# Tuning a nanobody against a DUF1811 protein

The starting design was a 113-residue nanobody (VHH) modelled on a DUF1811 domain-containing protein from Bacillales. Every gain or loss described here, like every structure, was computed rather than measured.

Target sequence: MRYSDMNEIELVKETERLRREAKRKVNEGKFHEVNVLEQKYYFAKSYLMNPEDIEPGTVYHVHGEAGIFKVNFVRGVMAWGYVNNQHPEVAFPIGRLYRPDWSDKGDCNE

Starting nanobody: DVQLVESGGGLVQPGGSLRLSCAASESISMSSVVAWYRQGPGEQRELVAVIMFFGYISYADSVKGRFTISRDNAKNMVYLLMSNLRPEDTAVYYCNRDSSSPWGQGTQVTVSS

Predicted starting complex, target first:
Amino acid sequence: MRYSDMNEIELVKETERLRREAKRKVNEGKFHEVNVLEQKYYFAKSYLMNPEDIEPGTVYHVHGEAGIFKVNFVRGVMAWGYVNNQHPEVAFPIGRLYRPDWSDKGDCNE
Amino acid sequence: DVQLVESGGGLVQPGGSLRLSCAASESISMSSVVAWYRQGPGEQRELVAVIMFFGYISYADSVKGRFTISRDNAKNMVYLLMSNLRPEDTAVYYCNRDSSSPWGQGTQVTVSS
Repeated sequence: MRYSDMNEIELVKETERLRREAKRKVNEGKFHEVNVLEQKYYFAKSYLMNPEDIEPGTVYHVHGEAGIFKVNFVRGVMAWGYVNNQHPEVAFPIGRLYRPDWSDKGDCNE
Repeated sequence: DVQLVESGGGLVQPGGSLRLSCAASESISMSSVVAWYRQGPGEQRELVAVIMFFGYISYADSVKGRFTISRDNAKNMVYLLMSNLRPEDTAVYYCNRDSSSPWGQGTQVTVSS
């Protein structure tokens, strides 16, 4: 089933499944399988978001990309814009965008 | 074929601290999964810490409470802050995006009085 065909309940369950699977693959030492799960996670998350919450003209960071991304416009679940103000225009799922900060510190003891 | 570059190692006394840095050799994002490994003399390379794309962090039991992995996406860097270091932490430390990617030269950490 495509993510665009899923309702909110199905999408939430899918994001939870992807996170659990990613944790399991890391614990099993199968890191090469995590990248696929990461991409699916961001796409599923994009369909849970309101595209109107992404503001054109605003700068975001992109999970998995260096630099900063300035949004020109949003079409569906895709934000279009420029990385570091350089051509060409590129697109990312809105679920990969997050607000600028200067560090991403996590300390999650399980 | 992206290779990560480790730095920040050195000689330190027991109980001391070091911060290791992990950078990409090319213009590629470090905001997905990144892990730190270490290899002691004559030992197999072992996983030390991992930071995942959704912010989940996991540590080897031997370093929990002493080591902190973090990521600075603006600088495209991953760090390993090592505190309360012990002689058994002596190893070459590596960072990698997955175990099938090329290993860097690593950075030597030596904990000795």

Numbering runs sequentially along each chain, without an antibody scheme. Substitutions always belong to the binder.

The binder's CDR2 lay across the target's helices, with F53 against target A22, V34, E38, Y41 and Y42. Binder A35, Y37 and D98 gathered around target F31, while CDR1 and the nearby framework reached the target's loops at G64, A66 and Y98. Each step was compared with the working design, the best one so far.

## Contacts across the CDRs

Step 1 made S31→R in CDR1, where the serine had only grazed target H63 and G64. Predicted affinity fell. The model could not place the variant with confidence, perhaps because a long, charged arginine fitted poorly beside this loop.

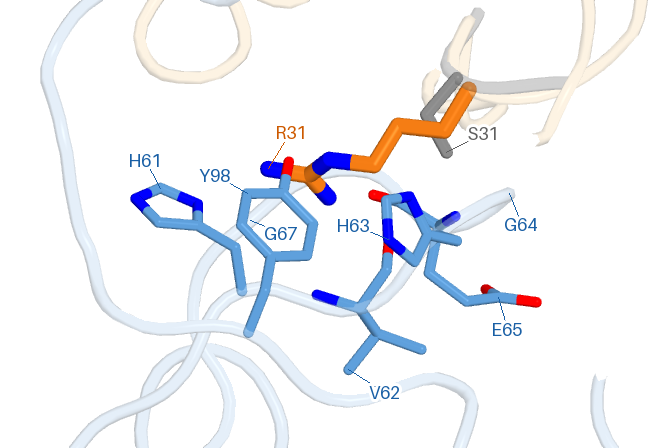
S31→R laid onto the earlier pose near target H63 and G64, with the old side chain gray, the new one orange and target residues blue. The close-ups each come from a single predicted structure, whose polar contacts are dashed; the discussion ignores those that don't recur across predictions.

Step 2 paired F54→L in CDR2 with D98→S in CDR3. The phenylalanine had rested on target R19, K23 and Y41, and the aspartate on target F31 and H32. The pair came out behind in the prediction, without a reliable pose. Both side chains shrank and may have surrendered packing, but their effects could not be separated.

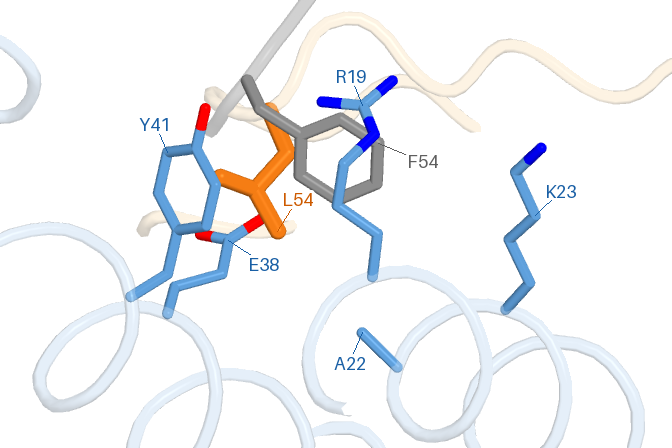
F54→L beside target R19, K23 and Y41.

In step 3, V50→I enlarged a CDR2 residue that sat against target V26. Predicted binding was weaker, and the binder's placement became uncertain. Isoleucine adds just one carbon, so this spot may have had little spare room.

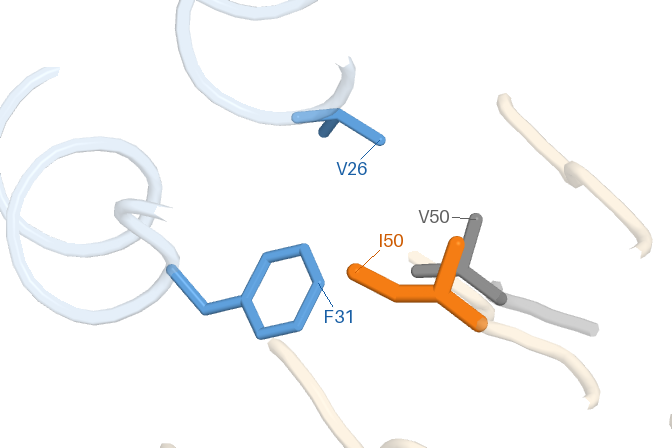
V50→I beside target V26 and F31.

Step 4 combined S32→D in CDR1 with S99→T in CDR3. The first serine had brushed target E38 and G64, the second target G29 and F31. Predicted affinity decreased, and no dependable pose emerged. Repulsion between the new aspartate and target E38 was plausible, though the threonine could also have contributed.

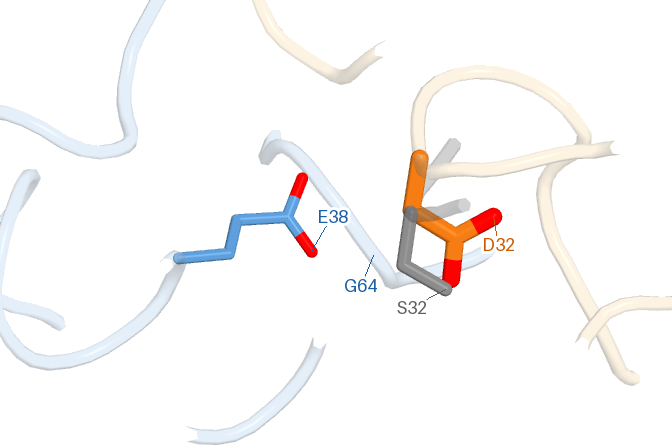
S32→D near target E38 and G64.

## The helical face and the target's tail

Step 5 introduced Y56→G in CDR2. The tyrosine had packed against target K23 and E110 and hydrogen-bonded to the latter. The modelled interface deteriorated, leaving no trustworthy pose. Glycine offers no side chain and loosens the backbone, and either could have mattered.

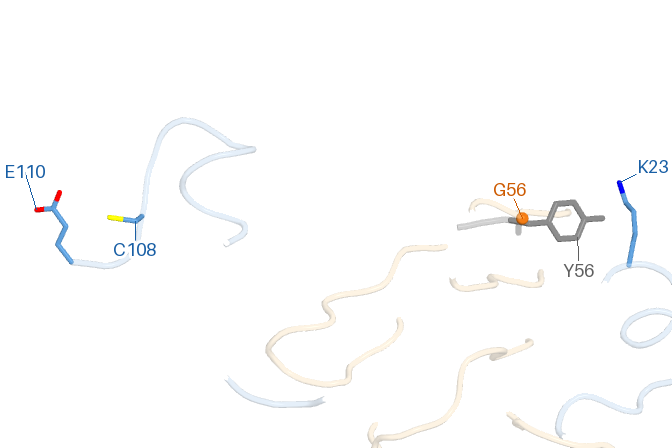
Y56→G near target K23, C108 and E110.

Step 6 joined V50→I, at the contact with target V26, to D98→Y, at the contact with target F31 and H32. Predicted affinity stayed about the same, and the working design was retained. The isoleucine still met target V26, and the tyrosine lay on target F31 and V34, but binder V33 and F53 lost target V34 and binder A35 lost target F31. Given step 3, the tyrosine may have offset a cost from the isoleucine.

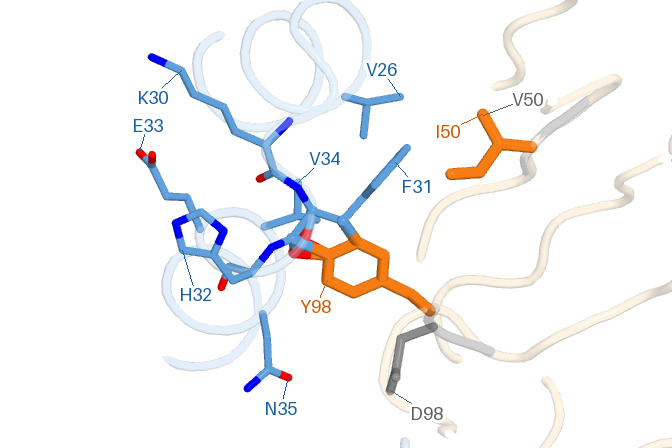
D98→Y and V50→I near target V26, F31 and V34, with the old binder laid onto the new pose.

Step 7 changed CDR1 neighbors, S32→Y and V33→I. The serine had been in light contact with target E38 and G64, and the valine had pressed on target V34. Predicted affinity dropped, and the model settled on no clear pose. The added bulk may have crowded the helix, although neither substitution was tested alone.

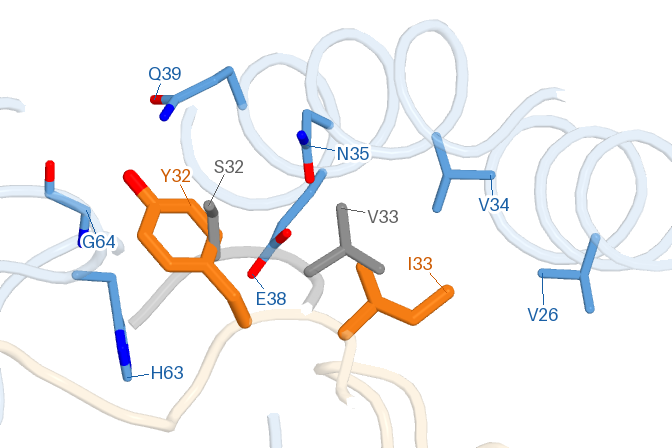
S32→Y and V33→I near target V34, E38 and G64.

Step 8 made Y56→H and Y59→Q in CDR2. Binder Y56 had engaged target K23 and E110, while Y59 had scarcely reached target N109. Predicted binding weakened. With no convincing pose, there were no contacts to explain the result.

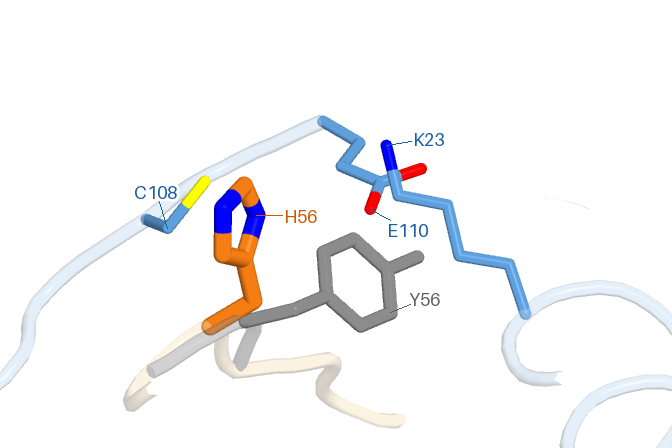
Y56→H laid onto the earlier pose near target K23, C108 and E110.

## CDR1, CDR2 and the edges of the site

In step 9, I28→Y replaced a CDR1 residue that had no consistent contact with the target. Predicted affinity rose, and this variant became the working design. The tyrosine skimmed target G64, E65 and A66; elsewhere, binder N73 gained target W102 and binder I57 left target C108. The ring may have helped seat CDR1 against the loop, but such light contacts explained the gain only partly.

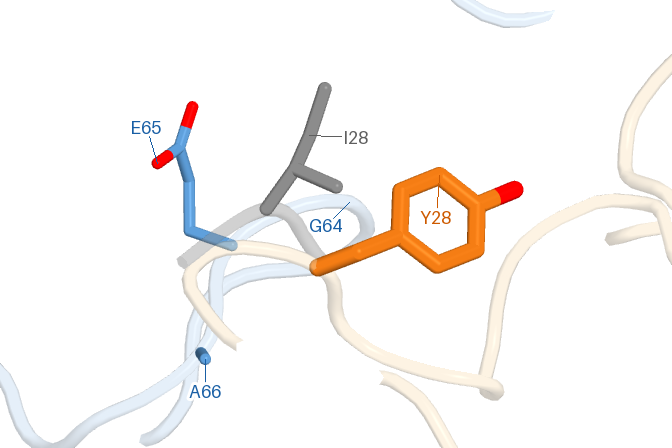
I28→Y beside target G64, E65 and A66.

Step 10 tried Y56→D, at a tyrosine that now packed only against target K23. Predicted affinity was essentially unchanged, so the tyrosine stayed. The aspartate formed salt bridges with target R19 and K23 and still lay against the lysine. Charge pairing apparently compensated for the missing ring without surpassing it.

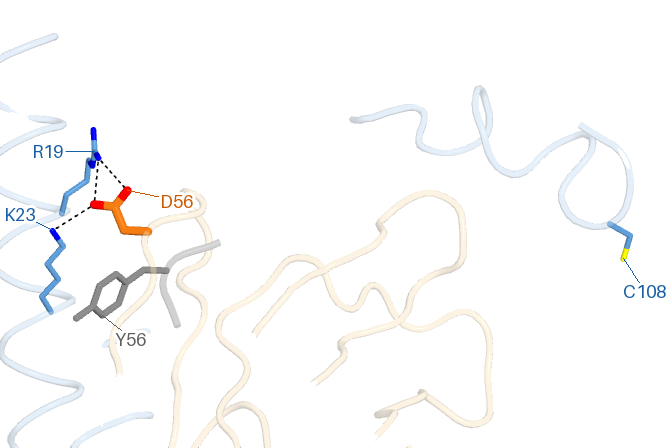
Y56→D near target R19 and K23.

Step 11 combined S29→Y in CDR1 with V50→I. In the working design, the serine touched target H63 and hydrogen-bonded to target Y98, and the valine bridged target V26 and F31. This variant came out behind in the prediction. The tyrosine met target G64 instead of the serine's partners, the isoleucine kept only target V26, and binder N73 lost target W102. Either substitution could have disturbed the fit.

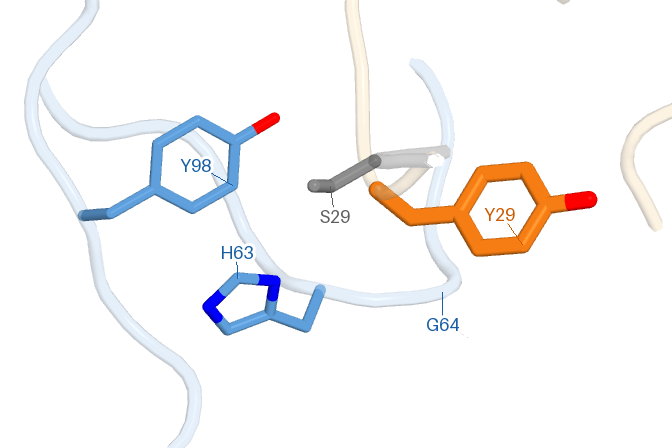
S29→Y near target H63, G64 and Y98, with the old binder laid onto the new pose.

## The helices around target V26 and E38

Step 12 made V33→T in CDR1 and M52→L in CDR2. The valine had contacted target V34, and the methionine target A22, V26 and V34. The modelled interface improved, and both were carried forward.

The threonine packed against target F31 and hydrogen-bonded to target E38, while the leucine kept target A22 and V26. Binder S58 gained a hydrogen bond to target N27, and binder E26 reached target A66. In exchange, binder S32 lost a hydrogen bond to target E38, binder S31 left target H63, and binder N73 left target W102. Threonine has roughly valine's shape plus a hydroxyl, which plausibly suited a greasy patch bordered by glutamate, but the credit belonged to the pair.

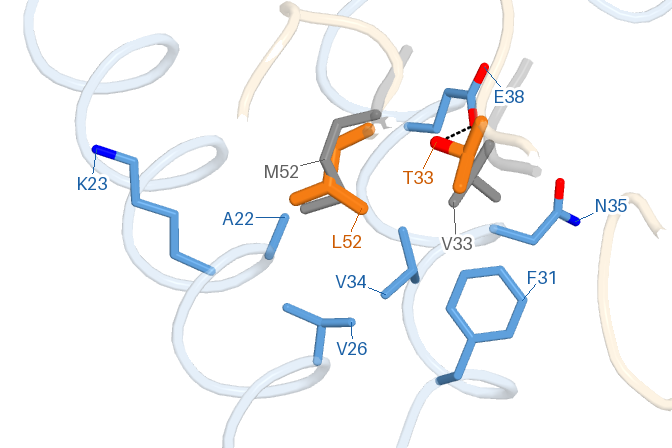
M52→L and V33→T among target A22, V26, F31, V34 and E38.

Step 13 placed G55→V in CDR2, where the glycine had made no lasting target contact. Predicted affinity decreased. The valine merely brushed target C108, which did not explain the loss. Glycine may have allowed a backbone turn that a branched residue resisted.

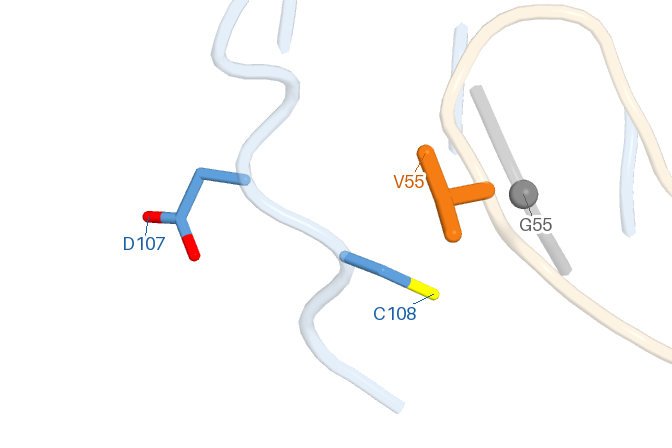
G55→V near target D107 and C108.

Step 14 coupled Y56→I with S58→Y in CDR2. Both original residues had hydrogen-bonded to target N27, and the tyrosine had also rested on target K23. Predicted binding was weaker, and the binder adopted a different pose. The isoleucine lay against target E38, Y41 and Y42, its backbone hydrogen-bonding to E38. The new tyrosine covered target A22, K23 and V26 and hydrogen-bonded to the backbone of target R19. These new contacts apparently did not make up for the original arrangement around target N27.

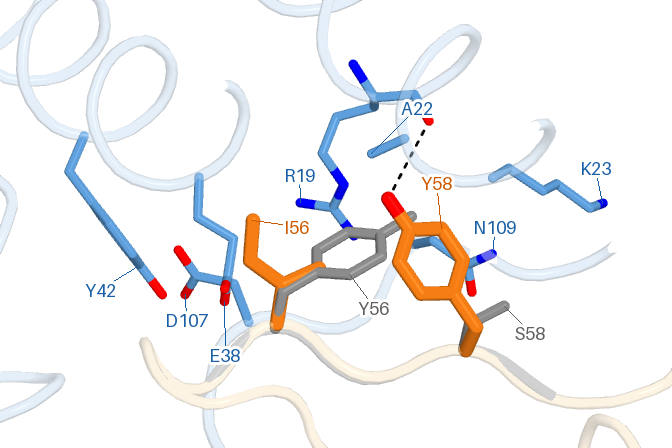
Y56→I and S58→Y with target R19, A22, K23, E38 and Y42, the old binder laid onto the new pose.

Step 15 tested D98→Y alone, where the aspartate now touched only target F31. Predicted affinity increased, and the substitution entered the working design. The tyrosine spread over target F31, V34 and N35 and hydrogen-bonded to target E38. Binder L47 gained target F31 and binder S58 gained target V26, while binder E26 left target A66. The ring probably covered this patch better and replaced a negative charge with a hydrogen-bond donor. This agreed with the reading of step 6, although the background had changed.

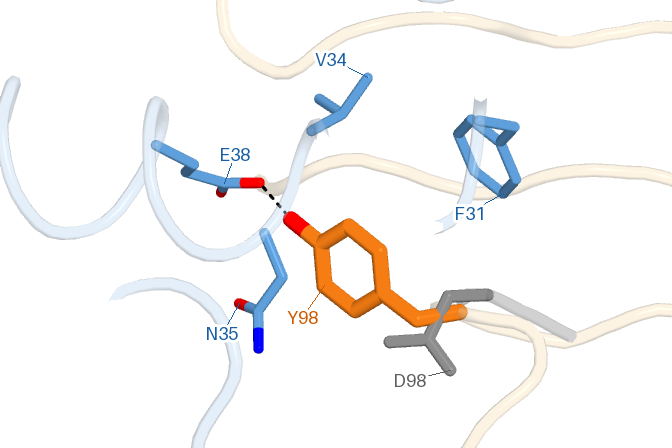
D98→Y with target F31, V34, N35 and E38.

Step 16 revisited Y56→D. By then the tyrosine packed against target K23 and V26 and hydrogen-bonded to target N27. Predicted affinity fell, and the tyrosine was kept. The aspartate only grazed target R19 and K23, without the earlier salt bridges. Binder L52 shifted from target A22 to K23, and binder S58 lost target V26. A substitution that had been neutral in step 10 was now costly, probably because the tyrosine had more to give up.

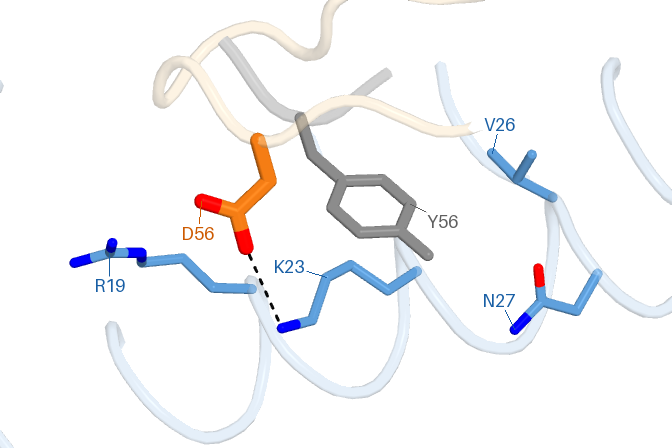
Y56→D near target R19, K23, V26 and N27.

## What the target wants

The best design carried I28→Y, V33→T, M52→L and D98→Y. It came out far ahead of the start in the prediction, though its modelled interface was only moderately certain.

Final nanobody: DVQLVESGGGLVQPGGSLRLSCAASESYSMSSTVAWYRQGPGEQRELVAVILFFGYISYADSVKGRFTISRDNAKNMVYLLMSNLRPEDTAVYYCNRYSSSPWGQGTQVTVSS

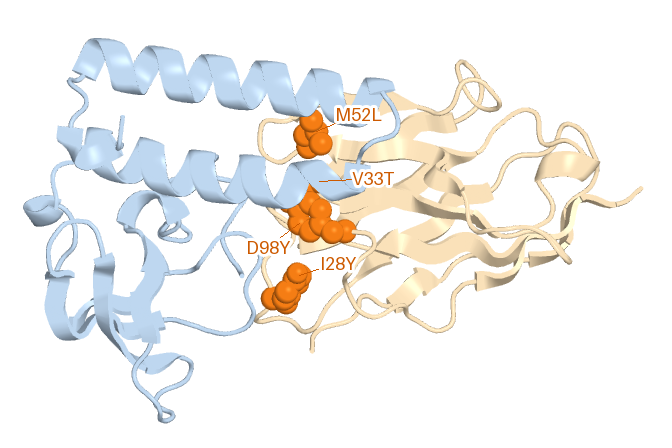
The final complex, with the target pale blue, the binder pale orange and side chains differing from the start shown as orange spheres.

The predictions favored surrounding target F31 with binder T33, A35, Y37, L47, V50 and Y98, and offering target E38 hydroxyl groups from binder positions 33 and 98. Along the helix bearing target R19, A22, K23 and V26, the favored design used compact hydrophobic residues at binder 50 and 52 and aromatic rings at 53, 54 and 56. Binder Y56 and S58 supplied hydrogen bonds to target N27.

At the target's loops, the predictions favored tyrosine at binder 28, lying along target G64, E65 and A66. Small polar serines remained at binder 29 and 31, hydrogen-bonding to target Y98 and H63, respectively.

They argued against arginine at binder 31, isoleucine at 50, valine in place of G55, and replacing Y56, for which no alternative came out ahead. Larger or charged residues at binder 29 and 32 and a smaller one at 54 also looked unfavorable, but those were tested only in pairs.